Engineer: The target is an archaeal UPF0147 family protein: MTMQDQRIQSIIESMQEIANDSTVPRNVKEKLQLIVKVLQNEAEDILLRKDKALSELDEIAEDTNLQAYTRTQIWNMVSVLEMI

The starting nanobody is: EVQLLESGGGEVQPGGSLRLSCAASGFTFSKSVLSWYRQAPGKQREWVSTITYGGNKHYAESVKGRFTISRDNAKNTLYLQMSSLRAEDTAVYYCAAYVPNSSSPEISPEDFTEYWGQGTLVTVKP

Backbone model:
């Protein structure tokens, strides 16, 4: 498993953890599930998967209704994605 | 040790401008996501703006078009240029950095620590 595959997997695990958090709005959980599918699409180039995931996370991160700790986790996921 | 020190706050008239700075040390500034938050008296801390290490900039709807985030990696300094200031912008402004705890290739989002500065007060006069 490559370093980039490990980063993708760690991001997926973080998104699934957030989706199990009862304080996270349902629309955010649904968006995260879609991003997981984007990241898992091995038929697509990893840089394109990265760009799509970042674009979707940008929409979530600007949501005014996020709890502070959830916003922090989103920025941490962005940080890992940008390492790809 | 990670340190973040905000400066540039002060009193300003409505419609005025201020430039906030956040001097950073103790981590690899150029590879960190950086944010500004603010907290008005009696209110919860509110996200204002973020700049990623890839250079993407994000703003809360309430400040879009009026505030500009930027970074100077050579000086390890984060900036917030504020213009068209309003009474509702009165708050203590904090910078934050999202710093990895490890250089491991297996690093995950859970391996980051969020560090905060002490804040700088911005007061927009009535």

Analyst: All structures and outcomes here are computed predictions, untested by experiment.

Engineer: Numbering each chain sequentially, the first candidate carries the binder swaps p.Tyr59Trp and p.Phe112Tyr. Tyr59 grazes target Glu62, and Phe112 in CDR3 rests on target Asn76, Ser79 and Val80. Do they affect binding at all?

Analyst: Yes, they are predicted to weaken it, so the start remains the template, our best design so far. No reliable pose emerges to show which swap is responsible.

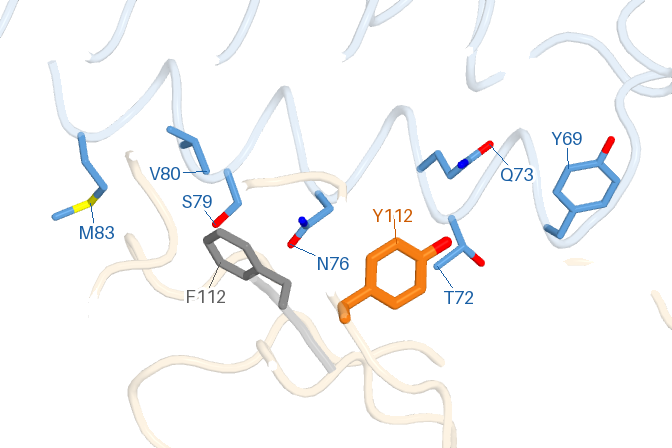
p.Phe112Tyr near target Asn76, Ser79 and Val80, with the old side chain gray, the new one orange and target residues blue. The close-ups each come from a single predicted structure, whose polar contacts are dashed; the text follows the consensus of the predictions, so the two can differ.

Engineer: Take p.Ser35Trp, p.Tyr59Arg and p.Glu114Thr. Ser35 in CDR1 brushes target Trp75, Tyr59 grazes target Glu62, and Glu114 hydrogen-bonds to target Thr72. How does this candidate stack up?

Analyst: Far behind the template in predicted binding, with no dependable pose. Tryptophan may not fit where a small serine sits, though that swap isn't isolated.

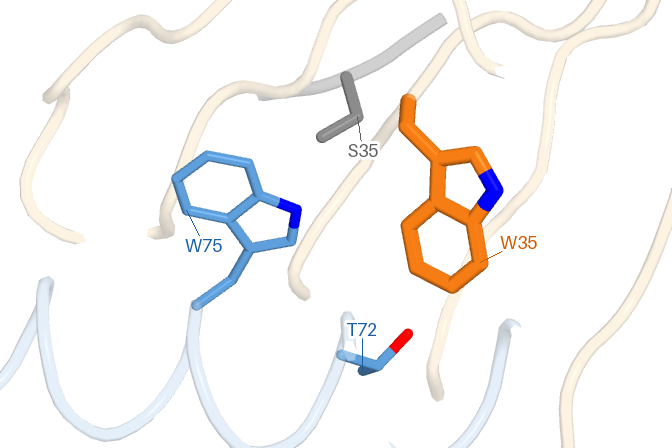
p.Ser35Trp beside target Thr72 and Trp75.

Engineer: Rank p.Val33Leu, p.Tyr53Ala and p.Glu110Thr against the template. Val33 in CDR1 contacts target Trp75 and Ser79, Tyr53 in CDR2 hydrogen-bonds to target Glu82, and Glu110 in CDR3 lies near target Glu17.

Analyst: The candidate is predicted to bind more strongly and becomes the template. In a shifted pose, Leu33 meets target Thr72 and Trp75, while Ala53 has no steady partner. Thr110 hydrogen-bonds to target Glu17 and nestles against Ser14, Ile18 and Gln73. Relieving repulsion between the glutamates plausibly helps, but the swaps can't be credited separately.

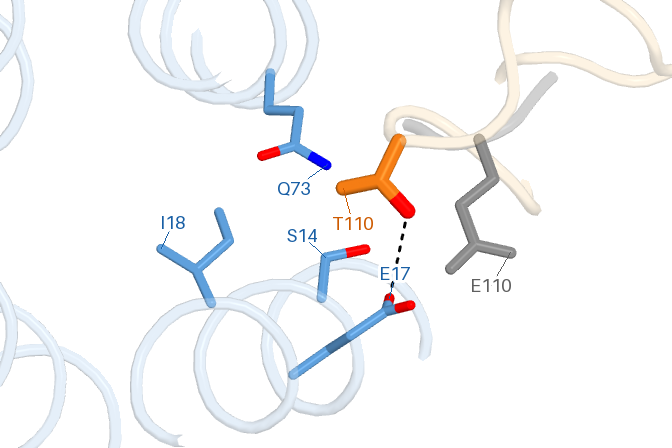
p.Glu110Thr among target Ser14, Glu17, Ile18 and Gln73.

Engineer: Are p.Leu33Tyr, p.His58Leu and p.Pro109Leu together expected to enhance or reduce affinity? Leu33 and His58 both touch target Trp75, and Pro109 sits on target Asn76 and Met77.

Analyst: They are expected to reduce it sharply. No convincing pose forms, perhaps because several packing residues change shape at once.

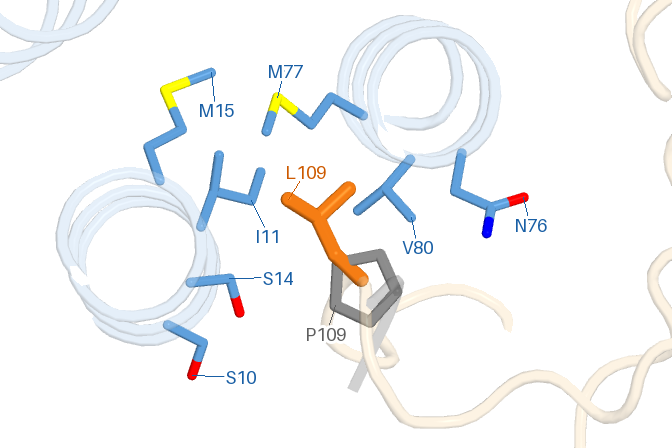
p.Pro109Leu near target Ser14, Asn76 and Met77.

Engineer: Does p.His58Tyr alone give better predicted affinity? This CDR2 histidine currently leans on target Trp75.

Analyst: No, predicted affinity is about equal, and the template stays. Tyr58 keeps that contact and hydrogen-bonds to target Asp58, while a shift in pose trades contacts elsewhere. One polar ring seems able to replace another.

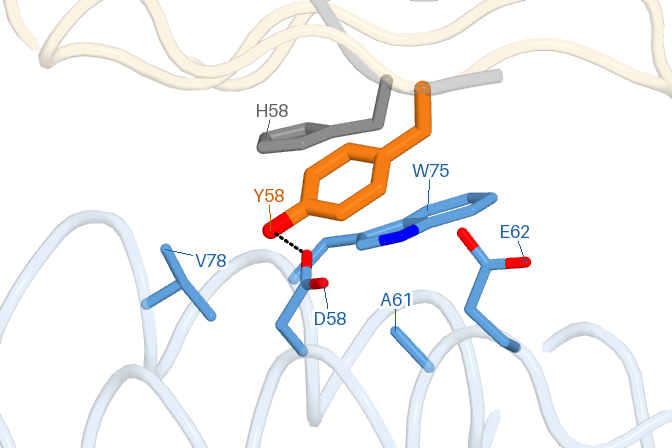
p.His58Tyr with target Asp58, Glu62 and Trp75.

Engineer: Consider p.Asn56Asp, p.Tyr98Arg and p.Phe112Tyr. Asn56 hydrogen-bonds to target Glu82, Tyr98 touches target Thr72, and Phe112 now lies against target Tyr69, Thr72 and Gln73. Does binding change?

Analyst: Yes, modelled binding weakens greatly, with no trustworthy pose. Aspartate could repel target Glu82. Tyr112 also appears in a second losing candidate, though never alone.

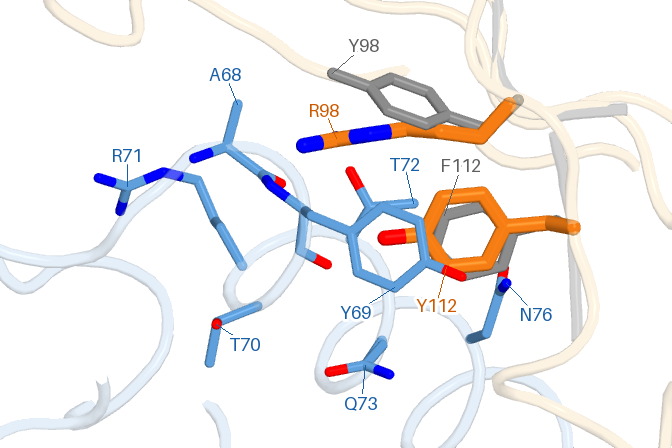
p.Phe112Tyr and p.Tyr98Arg, laid onto the earlier design's pose, near target Tyr69, Thr72 and Gln73.

Engineer: How does p.Pro100Leu with p.Pro105Gln compare with the template? Neither CDR3 proline has a steady target contact.

Analyst: It is far ahead in predicted binding and becomes the template. Leu100 only skims target Met83, and Gln105 target Met3 and Arg7, which hardly explains the gain. Removing the rigid prolines may let the loop settle differently. The pose shifts, bringing binder Leu33 onto target Val78, binder Tyr37 onto target Arg71, and binder Thr52 into a hydrogen bond with target Glu82.

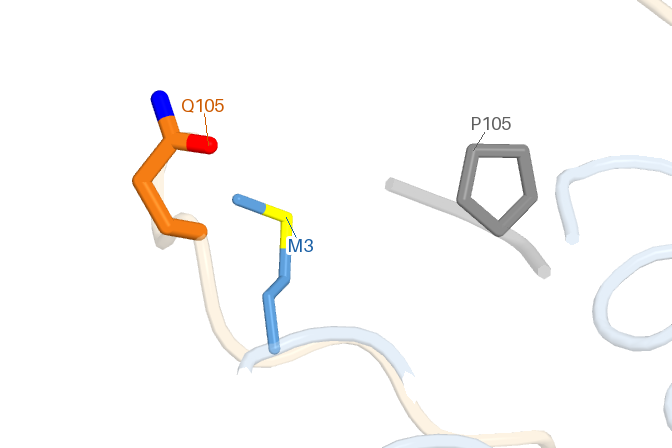
p.Pro105Gln beside target Met3, with the old binder laid onto the new pose.

Engineer: Which is predicted to bind more strongly, the template or p.Tyr59His with p.Pro109Leu? Tyr59 grazes target Glu62. Pro109 tucks against the target's helices at Ser10, Ile11, Ser14, Asn76, Met77 and Val80.

Analyst: The template, by a wide predicted margin. His59 makes no lasting contact, and Leu109 reaches target Ile18 but leaves Ser10 and Ile11. The pose moves, and binder framework residues Tyr37 and Trp47 lose target Arg71 and Glu62, respectively. Leucine may be too long here, though it isn't the only swap.

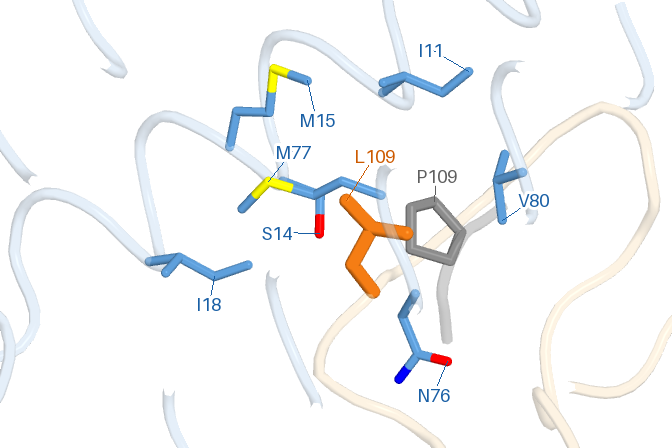
p.Pro109Leu among target Ser14, Ile18, Asn76 and Met77.

Engineer: Is p.Leu33Phe expected to raise or lower affinity? Leu33 rests on target Trp75 and Val78.

Analyst: It is expected to lower it greatly. Phe33 keeps target Trp75 but exchanges Val78 for Asn76. Binder Trp47 loses target Trp75, and binder Tyr37 loses target Arg71, suggesting that the bulky ring disturbs its neighbours' packing.

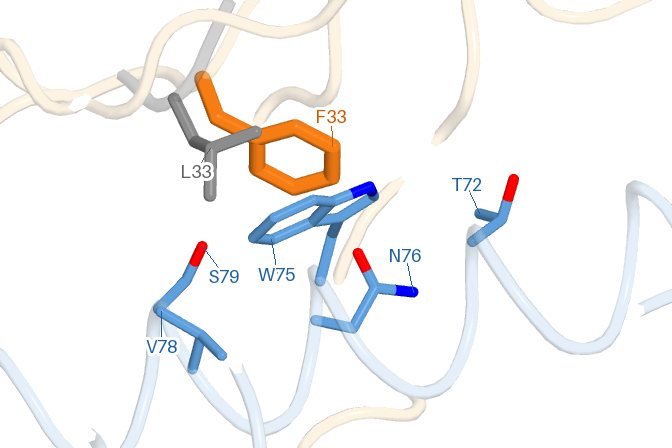
p.Leu33Phe with target Trp75, Asn76 and Val78.

Engineer: Do p.Thr52Tyr and p.Pro109Val improve modelled affinity? Thr52 in CDR2 hydrogen-bonds to target Glu82, and Pro109 fills that site on the target's helices.

Analyst: No, predicted affinity is about the same, so neither is kept. Tyr52 lies against target Trp75, Val78 and Glu82 and hydrogen-bonds to target Asp58. Val109 retains much of proline's packing, probably because it is compact, although the swaps could offset each other.

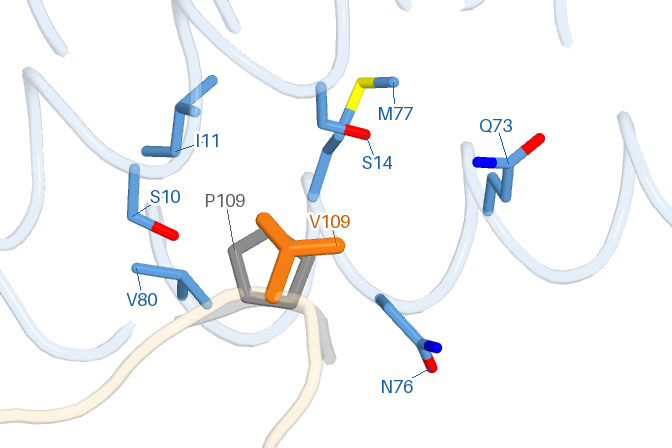
p.Pro109Val among target Ile11, Ser14, Asn76 and Met77.

Engineer: Does p.His58Gln do anything to binding? In this template, His58 contacts target Asp58, Glu62 and Trp75, with a hydrogen bond to Glu62.

Analyst: Yes, it greatly weakens predicted binding. Gln58 holds only target Trp75, and the pose shifts. Since tyrosine is tolerated in an earlier template, a flat ring may supply packing that flexible glutamine cannot.

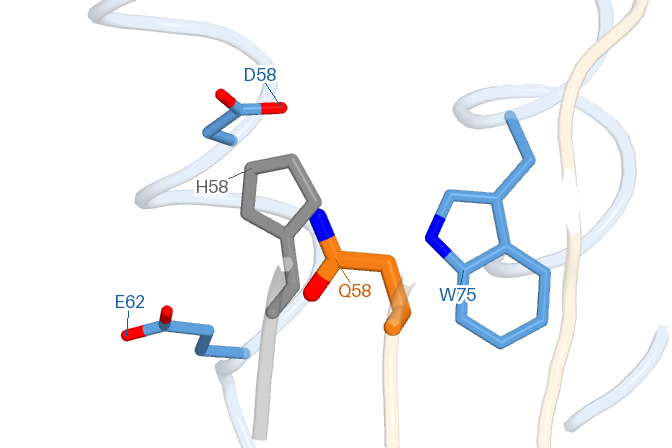
p.His58Gln beside target Asp58, Glu62 and Trp75.

Engineer: Where does p.Leu33Phe stand when paired with p.Ser108Ile? Leu33 contacts target Trp75 and Val78, while Ser108 in CDR3 brushes target Ser10 and Val80.

Analyst: Far behind the template in modelled binding. Ile108 settles on target Ser10, and Phe33 on target Trp75, Asn76 and Ser79, but binder Trp47 and Tyr98 both lose Trp75. This resembles Phe33 alone, so the ring is the likely cause.

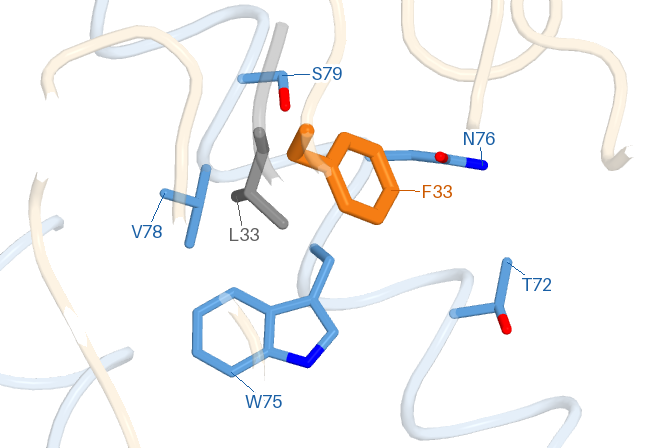
p.Leu33Phe near target Trp75, Asn76 and Ser79.

Engineer: Rank p.Leu33Ile with p.Leu100Phe against the template. Leu33 has those same partners, and Leu100 skims target Met83.

Analyst: The template is predicted to bind far more strongly. Ile33 touches target Trp75, Val78 and Ser79, and Phe100 still only skims Met83, so the local contacts don't explain it. Elsewhere, binder Tyr37 loses target Arg71, and binder Ile107 loses its backbone hydrogen bond to target Ser10.

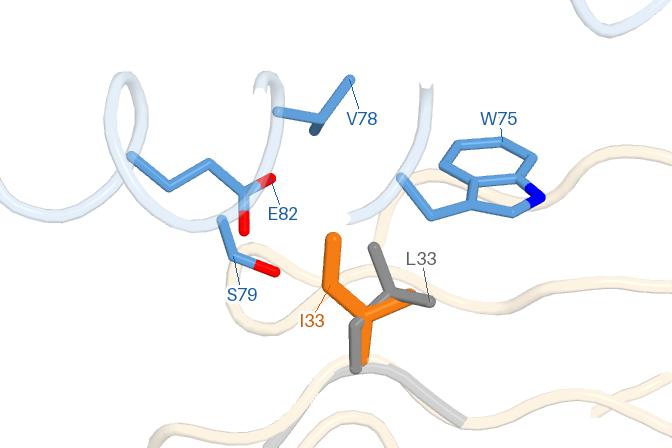
p.Leu33Ile with target Trp75, Val78 and Ser79.

Engineer: Is p.Glu114Leu expected to enhance or reduce affinity? Glu114 in CDR3 lies against target Thr72 and hydrogen-bonds to it.

Analyst: It is expected to enhance it, and this candidate becomes the template. Leu114 hardly reaches Thr72, so new contacts don't account for the gain. Possibly, holding a charge at the interface costs more than the hydrogen bond repays.

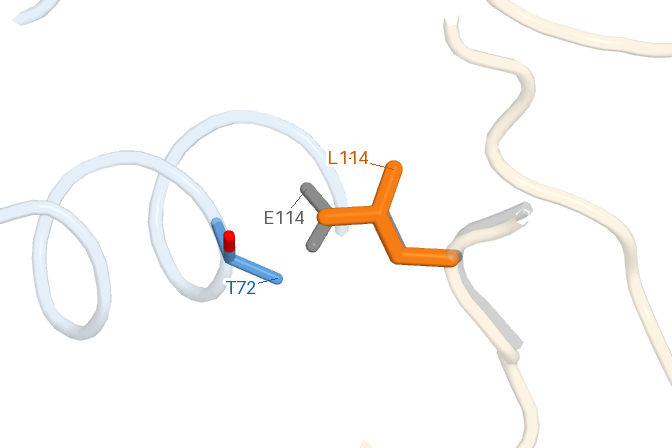
p.Glu114Leu beside target Thr72.

Engineer: Do p.Ala53Asn, p.Ile107Gln and p.Leu114Ile give better computed affinity? Ala53 grazes target Glu82, Ile107 rests on target Met83, and Leu114 brushes target Thr72.

Analyst: No, predicted affinity is much poorer, and the pose is uncertain. Polar glutamine may suit the methionine less than isoleucine does, but the other swaps could contribute.

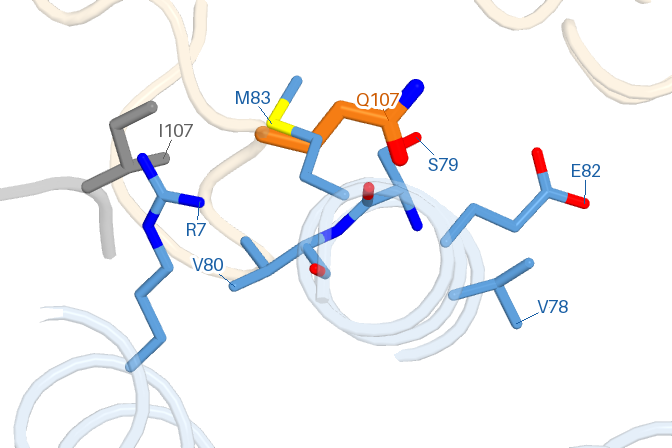
p.Ile107Gln, laid onto the earlier design's pose, near target Arg7, Val80 and Met83.

Engineer: Do p.Ser35Asp and p.Phe112Arg alter binding? Ser35 brushes target Trp75, and Phe112 covers target Asn76, Ser79, Val80 and Met83.

Analyst: Yes, computed binding falls steeply, with no reliable pose. Both swaps put charge beside largely nonpolar surface, which is probably costly.

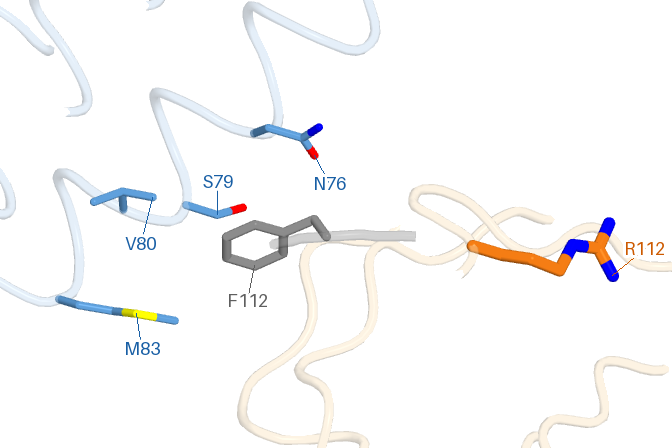
p.Phe112Arg, laid onto the earlier design's pose, with target Asn76, Ser79, Val80 and Met83.

Engineer: How do p.Thr50Asn, p.Ile107Asp and p.Pro109Tyr stack up? Thr50 in CDR2 touches target Trp75, Ile107 touches target Met83, and Pro109 occupies the site around target Ile11 and Met77.

Analyst: Far behind the template in predicted binding, without a credible pose. Charge at binder position 107 and bulk at 109 are both plausible causes.

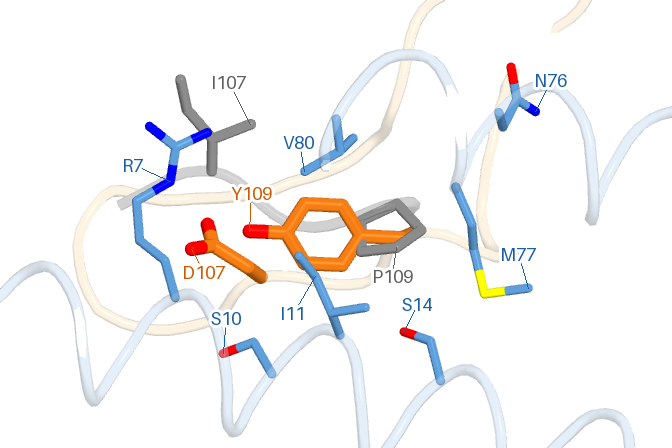
p.Pro109Tyr and p.Ile107Asp near target Ser10, Ile11, Met77 and Val80.

Engineer: Which is expected to bind more strongly, the template or p.Thr50Phe, p.Gln105Asp and p.Phe112Leu together? Thr50 contacts target Trp75, Gln105 target Met3, and Phe112 the patch around target Val80.

Analyst: The template, by a large predicted margin. The candidate adopts a different pose, with Phe50 on target Leu48, Asp51, Lys52 and Ser55. Asp105 merely grazes target Arg26 and Gln33, and Leu112 target Lys37. Together the swaps seem to spoil the fit at the original site.

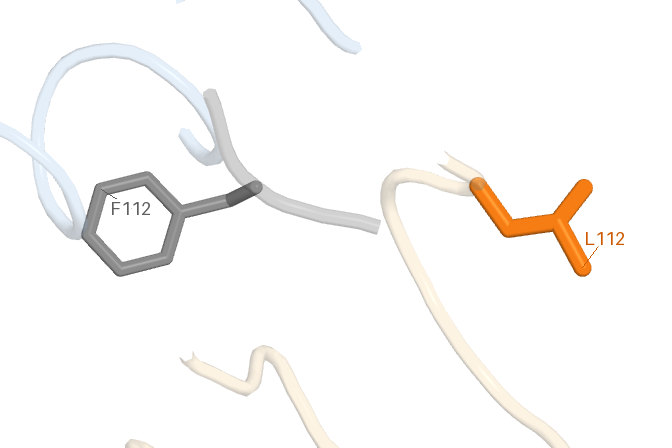
p.Phe112Leu, with the old binder laid onto the new pose and no target residue close enough to draw.

Engineer: Which design is best overall?

Analyst: The one carrying p.Val33Leu, p.Tyr53Ala, p.Pro100Leu, p.Pro105Gln, p.Glu110Thr and p.Glu114Leu. Its interface is confidently modelled, and it is predicted to bind far better than the start: EVQLLESGGGEVQPGGSLRLSCAASGFTFSKSLLSWYRQAPGKQREWVSTITAGGNKHYAESVKGRFTISRDNAKNTLYLQMSSLRAEDTAVYYCAAYVLNSSSQEISPTDFTLYWGQGTLVTVKP

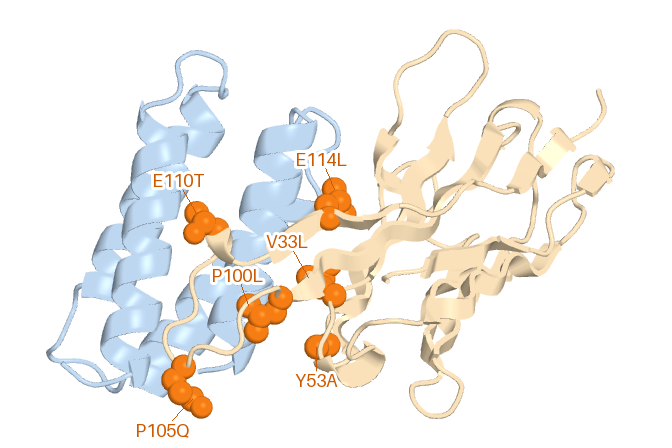
The final complex, with the target pale blue, the binder pale orange and side chains that differ from the start as orange spheres.

Engineer: What does this target want from a binder?

Analyst: The predictions favor close packing around target Trp75, supplied by binder Leu33, Trp47, Thr50, His58 and Tyr98. Leucine suits position 33, and a ring that can hydrogen-bond suits 58. Around that core, binder Thr52 and the Gly54 backbone hydrogen-bond to target Glu82, binder Lys64 forms a salt bridge with target Glu62, and binder Tyr37 rests on target Arg71.

In CDR3, they favor a compact residue at 109, with hydrophobic Ile107 and Phe112 by target Met83. Leucine is preferred to glutamate at 114. Uncharged Thr110 and replacement of the prolines at 100 and 105 are also favored, though only as parts of combined swaps.

They argue most directly against phenylalanine at binder position 33 and glutamine at 58. Less certainly, because those swaps come in groups, they disfavor bulk at 35, 50 and 109, and new charges at 35, 107 and 112.